Mutations in a minibinder against ribosomal protein eL18

The target is large ribosomal subunit protein eL18 from Pyrococcus furiosus.

Target sequence: MKRTGPTDPNLRRLIRYLRKKSNEYGVKIWKDVAWRLERPRRQRAEVNVSKINRYANDGEMIVVPGSVLGAGKLEKKVIVAAWKFSETARRKIIEAGGEAITIEELIERNPTGSGVRIME

Starting binder sequence: QQEQQRLSENPNLSPEEREIARQFDADLAEYVRNGKKYLPMSKYSKYKGTPLMKRMVDAYFKVRAQQ

Folding the sequences together gives this model.
């Protein structure tokens, strides 16, 4: 069996949505996120909340093209969008006053991706 | 049939805290009733680091674990 991308139908739907919105709003960022999500699962981003704490600015919007994991401490208030969150990661983001949202929700709020940082 | 204890019924809350707890209790009930994907906790972010925020987060994640 030849594989040319992810087989999860929800992930495939997200990737198509990203490309559609990138074309609709004339921006590259959502195509970049889609391209990163098309990687084999072992090559997709896995970002711990400690990395977010280290590199994000307080109040920043971050998109992770993969999973957000719960290792480490998070003190910064950040809006994080990702394909998946561990429950520990979601809890730590919310406890710090931030948000753990879907990538679709991020696009709805911020269609052009202004101020959004991709983190891997 | 599990009963959910409402945060607003805690006798140790100040009047301000009780009003916030009432808002949270309503949001949590709506989350349970309507099958929302998540509760909009960001409206409570000004209370981060407080015992009230910890109790709200604990209640939210207890309900999430039951679904």

All structures and changes in binding described here come from computation, not from experiment.

Step 1. K48V+F61Y is applied to the starting design, which serves as the first reference. Binder K48, in a loop, lies against target A96 and G97 and hydrogen-bonds to the A96 backbone. Binder F61, in helix 3, rests on target R90, R91 and I94. Predicted binding is much weaker, and the pair is discarded. The variant cannot be placed reliably on the target. Valine cannot form the side-chain hydrogen bond, and the tyrosine hydroxyl may fit poorly, so either mutation could be responsible.

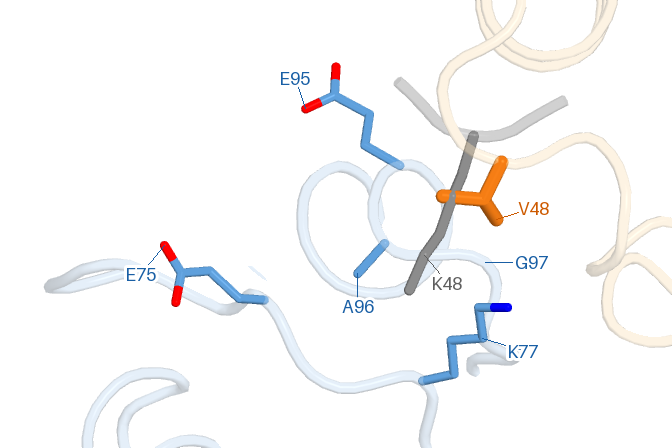
K48V with target E75, K77, E95, A96 and G97, showing the old side chain in gray, the new one in orange and target residues in blue. Dashes in these pictures mark polar contacts in a single prediction; the text counts only contacts that most of the models share.

Step 2. K48N alone replaces the lysine that reaches target A96 and G97 with a shorter, neutral amide. Predicted affinity decreases sharply, leaving the reference unchanged. Again no dependable binding geometry emerges. This single mutation shows that binder position 48 is sensitive, probably because it needs the length of lysine, its positive charge or both.

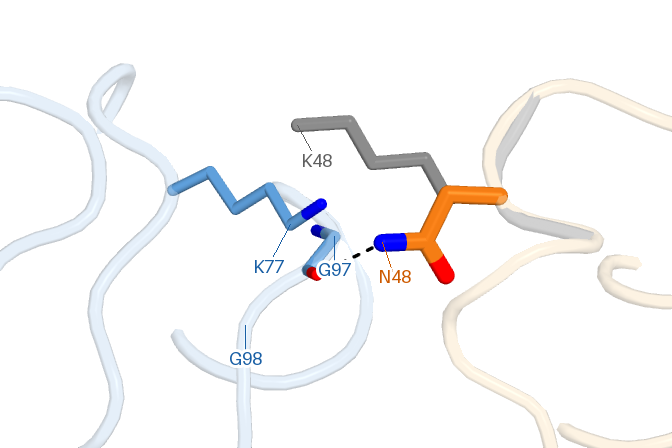
K48N with target K77, G97 and G98, the old binder superimposed on the new pose.

Step 3. M41F+F61G enlarges binder M41, which touches target I94 from helix 2, and removes the ring covering target R90, R91 and I94. The combination is computed to be highly unfavorable and is dropped. The position of the binder becomes uncertain. Glycine plausibly leaves a hydrophobic gap and loosens helix 3, although crowding by F41 cannot be excluded.

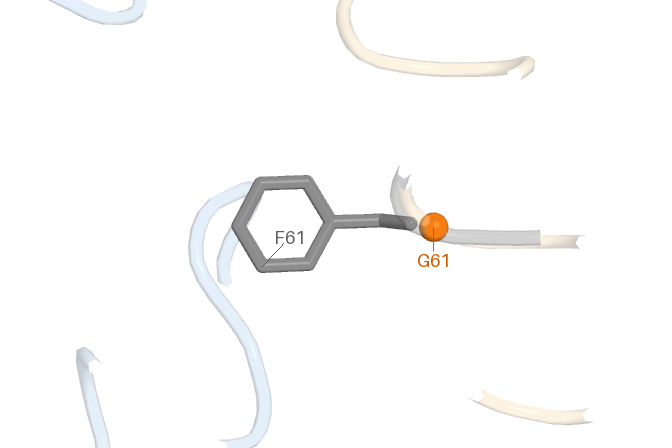
F61G, with the old binder superimposed on the new pose and no target residue near enough to draw.

Step 4. L39S+K48R alters two binder loop residues: L39, which has no consistent target contact, and K48, which meets target A96 and G97. The variant is predicted to bind more tightly and becomes the reference. R48 keeps the contacts of lysine and adds a salt bridge to target D58, while S39 has no regular partner. Elsewhere, binder R64 settles against target R90, and binder K54 is no longer near the like charge of target R91. The longer reach of arginine is a likely source of the gain, but its effect is not separated from that of L39S.

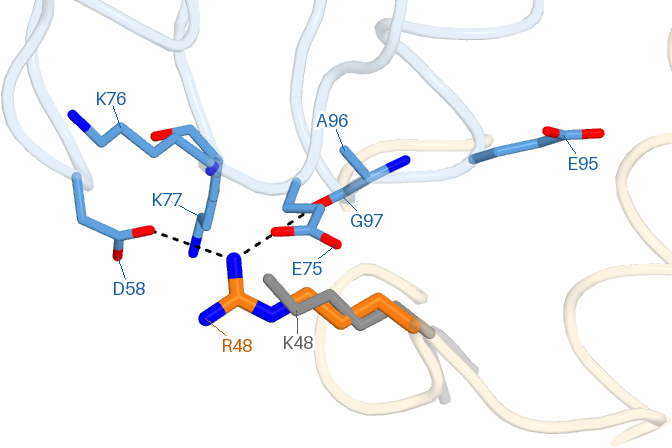
K48R with target D58, E75, K76, K77, E95, A96 and G97.

Step 5. E30R+F61E reverses a charge in binder helix 1, where E30 has no lasting target contact, and puts a carboxylate in place of the ring on target R90, R91 and I94. Predicted affinity is far lower, and neither mutation is kept. The modelled complex is too uncertain to assign contacts. Although the target arginines might seem to invite an acid, their aliphatic stems and I94 probably favor a nonpolar partner. E30R may also contribute.

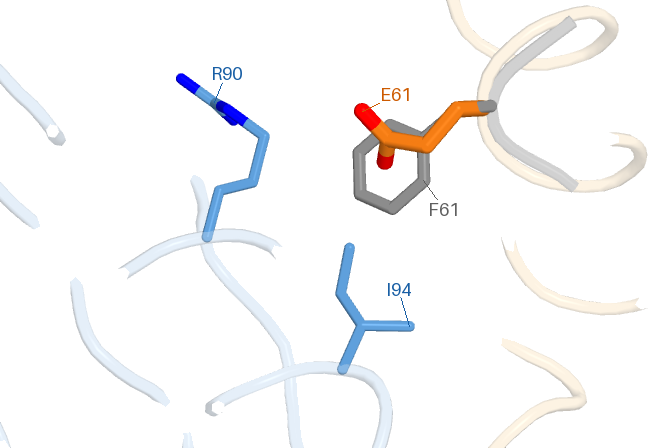
F61E with target R90 and I94, the old binder superimposed on the new pose.

Step 6. D58A+Y60F changes helix 3, where binder D58 forms a salt bridge with target R91 and binder Y60 leans on target I94. This design is predicted to bind more weakly, so the reference stands. A58 has no persistent contact, and F60 only grazes I94. The missing ion pair, the looser packing or both could account for the decrease.

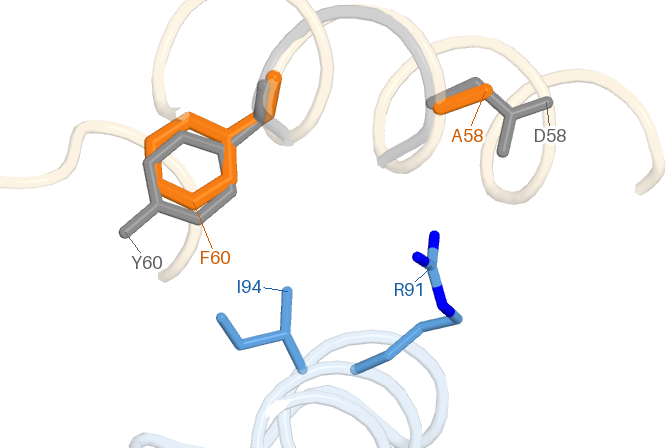
D58A+Y60F with target R91 and I94.

Step 7. S45H+F61L replaces binder S45 in helix 2, which hydrogen-bonds to target K77 and lies against K77 and G97, together with the ring on target R90, R91 and I94. Predicted binding is weaker, and the pair is set aside. The binder shifts, with H45 hydrogen-bonding to the backbone of target E95 and A96 and L61 retaining R90 and I94. Binder R48 loses both its salt bridge to target D58 and its hydrogen bond to A96. The bulkier histidine may compete with R48 for this stretch of backbone, though the role of F61L is unresolved.

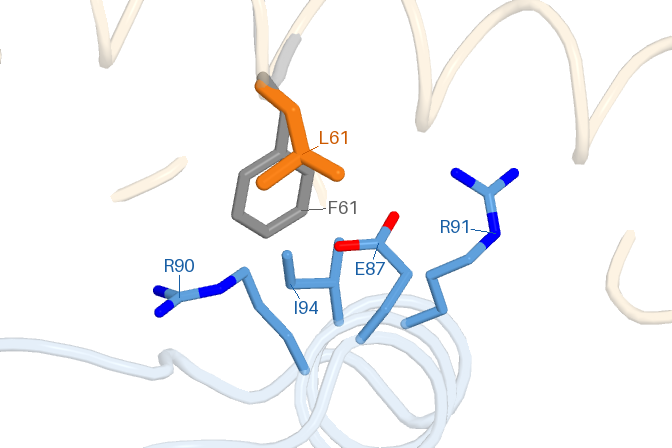
F61L with target E87, R90, R91 and I94, the old binder superimposed on the new pose.

Step 8. S42K+R48N places a lysine at binder S42, which touches target E99 from helix 2, and removes the arginine that engages target D58, A96 and G97. A large decrease in predicted affinity follows, and the reference is retained. No credible docked arrangement is found. The result agrees with step 2, where asparagine at 48 is damaging by itself, and therefore says little about K42.

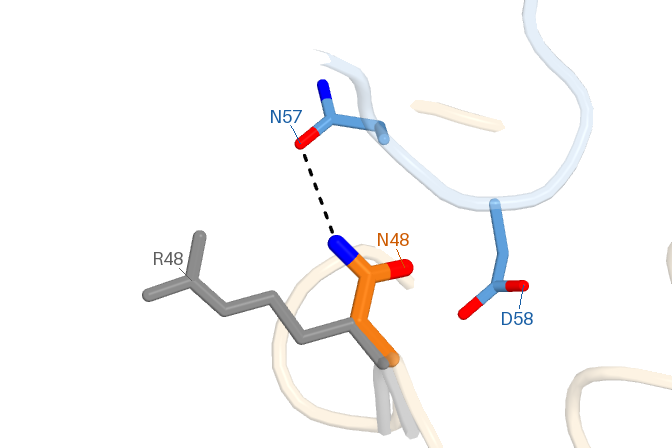
R48N with target N57 and D58, the old binder superimposed on the new pose.

Step 9. S42A+F61L removes the hydroxyl of the binder serine beside target E99 and again substitutes leucine for the ring on target R90, R91 and I94. Predicted affinity increases, making this the new reference. In a shifted pose, A42 meets target K77 and G97, and L61 sits on R90 and I94. The backbone of binder K37 gains a hydrogen bond to target R109, while binder S39 and M53 reach target E99 and E95, respectively. Binder S45 loses its hydrogen bond to K77 and its packing against G97, and binder R48 loses its salt bridge. Since F61L also appears in step 7, the accompanying mutation makes the difference between the two outcomes. Small side chains on helix 2 may allow the binder to reseat favorably.

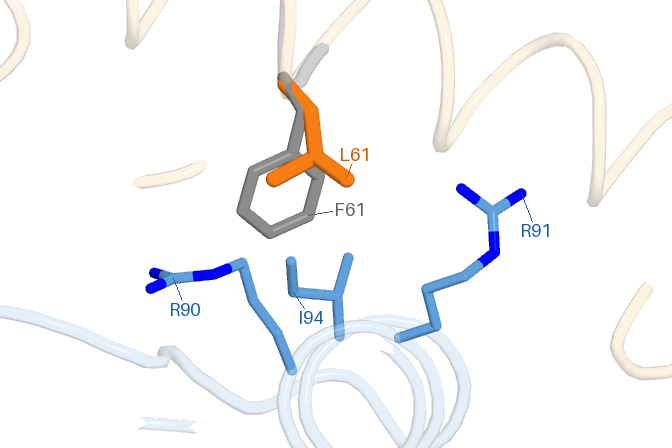
F61L with target R90, R91 and I94, the old binder superimposed on the new pose.

Step 10. S39D introduces a negative charge at the binder loop residue now resting on target E99. The mutation is computed to be unfavorable and is not carried forward. D39 only brushes target A100, and the binder moves again. The contacts that binder S45 and R48 lost in step 9 return, but those from binder K37, M53 and V57 to target R109, E95 and R91, respectively, disappear. Repulsion between the aspartate and target E99 is a plausible cause.

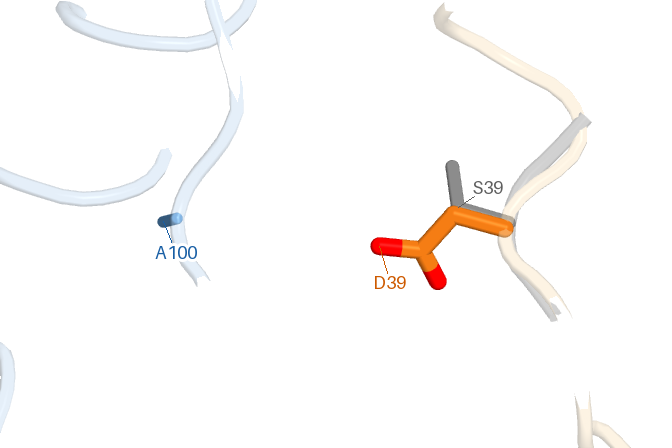
S39D with target A100, the old binder superimposed on the new pose.

Step 11. S45M puts a long, nonpolar side chain where binder S45 makes only glancing contact with target E95, A96 and G97. The variant is predicted to bind far more weakly and is rejected. Binder M45 and R48 both gain packing against target A96, so the contacts do not explain the loss. There may be too little room for methionine at this end of the target helix.

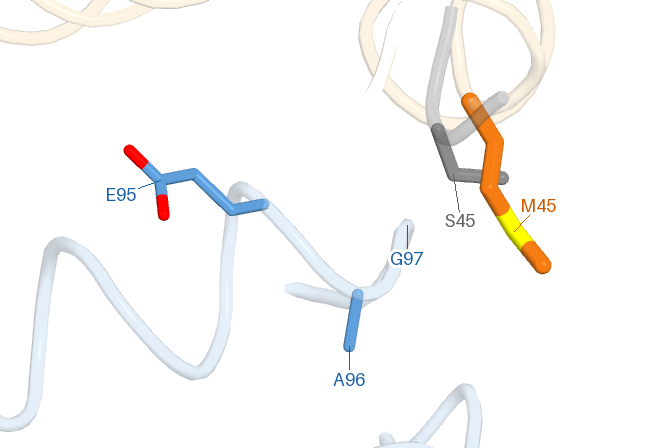
S45M with target E95, A96 and G97.

Step 12. S45A trims the same serine, at the edge of target E95, A96 and G97, to a methyl group. Predicted binding is slightly stronger, and the variant becomes the reference. A45 touches the same residues just as lightly. Alanine may help by stabilizing helix 2 or by removing a hydroxyl that no longer has a partner on the target. Together with the histidine and methionine results, this suggests a preference for small residues here.

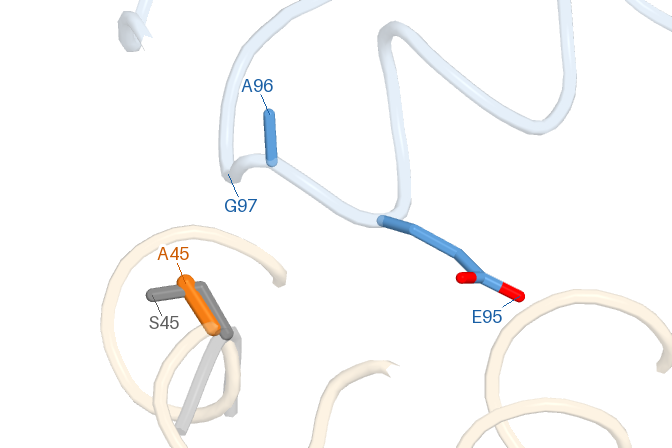
S45A with target E95, A96 and G97.

Step 13. Q4Y+R55L changes a loop residue near the binder's N terminus and a residue in helix 3, neither in regular contact with the target. Predicted affinity is essentially unchanged, and the pair is not adopted. Y4 and L55 also stay out of the interface, which probably explains the neutral result. New contacts elsewhere, from binder A45, R48 and the K54 backbone to target A96, E75 and R91, respectively, bring no evident benefit.

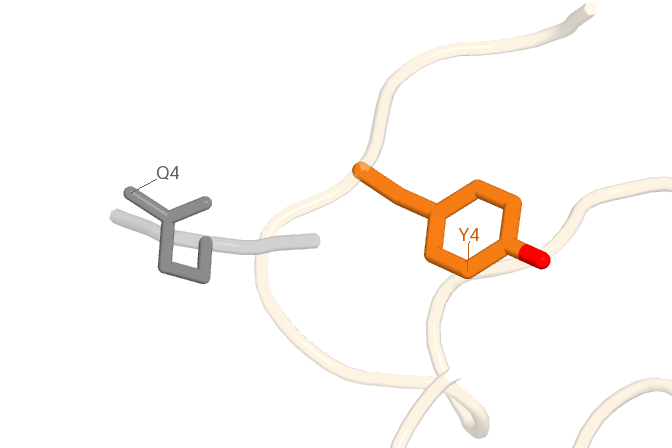
Q4Y, with the old binder superimposed on the new pose and no target residue near enough to draw.

Step 14. K54S shortens a lysine in binder helix 3 that only skims target R91 and E95. Predicted binding stays about the same, and the reference is kept. S54 hydrogen-bonds to R91 through both backbone and side chain, and binder R48 reaches target E75, but binder R64 comes near the like charge of target R90. These effects may cancel, and surface hydrogen bonds often add little because water competes for them.

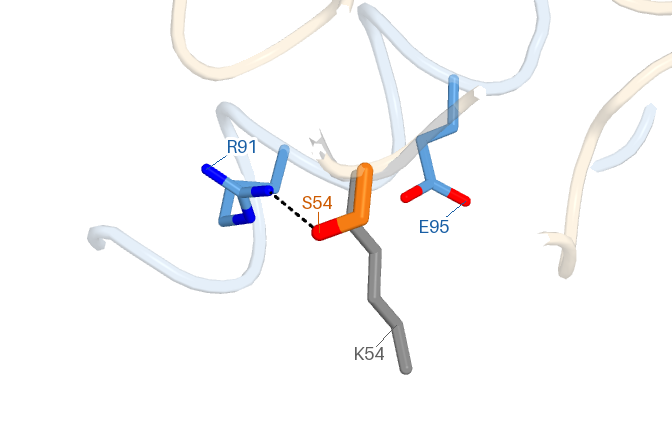
K54S with target R91 and E95.

The best design is the reference from step 12, which carries L39S+S42A+S45A+K48R+F61L. Its predicted affinity is much higher than that of the starting design, and its interface is modelled with moderate confidence.

Final binder sequence: QQEQQRLSENPNLSPEEREIARQFDADLAEYVRNGKKYSPMAKYAKYRGTPLMKRMVDAYLKVRAQQ

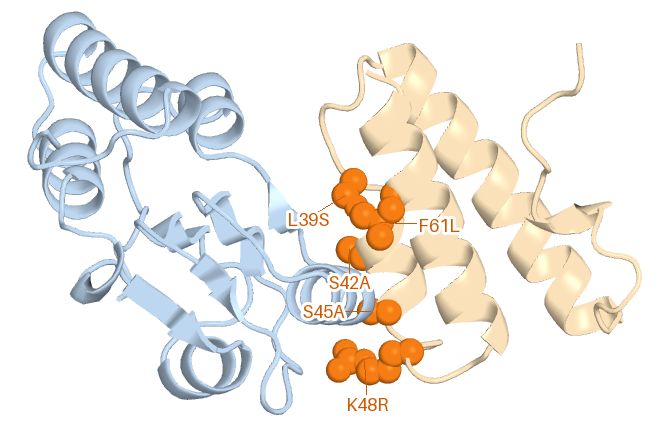
The final complex, with the target in pale blue, the binder in pale orange and side chains that differ from the start as orange spheres.

The predictions favor a binder that covers target I94 and the neighboring R90, R91 and E95 with largely nonpolar side chains, here M41, M53, V57, Y60 and L61. Binder position 61 accepts leucine or phenylalanine, whereas designs with glycine, glutamate or tyrosine there have much weaker predicted binding, though each carries a second mutation. Around this patch, binder D58 pairs with target R91, binder R64 pairs with target E105, and the binder K37 backbone hydrogen-bonds to target R109. Keeping binder D58 and Y60 is favored over the joint change to alanine and phenylalanine.

Near target E95 to G97, the predictions favor a long, positive side chain at binder position 48 and small ones such as alanine at 42 and 45, with the evidence at 42 coming only from paired mutations. Beside target E99, neutral serine suits binder position 39. The changes to avoid in the binder are a short, neutral residue at 48, bulk at 45 and a negative charge at 39.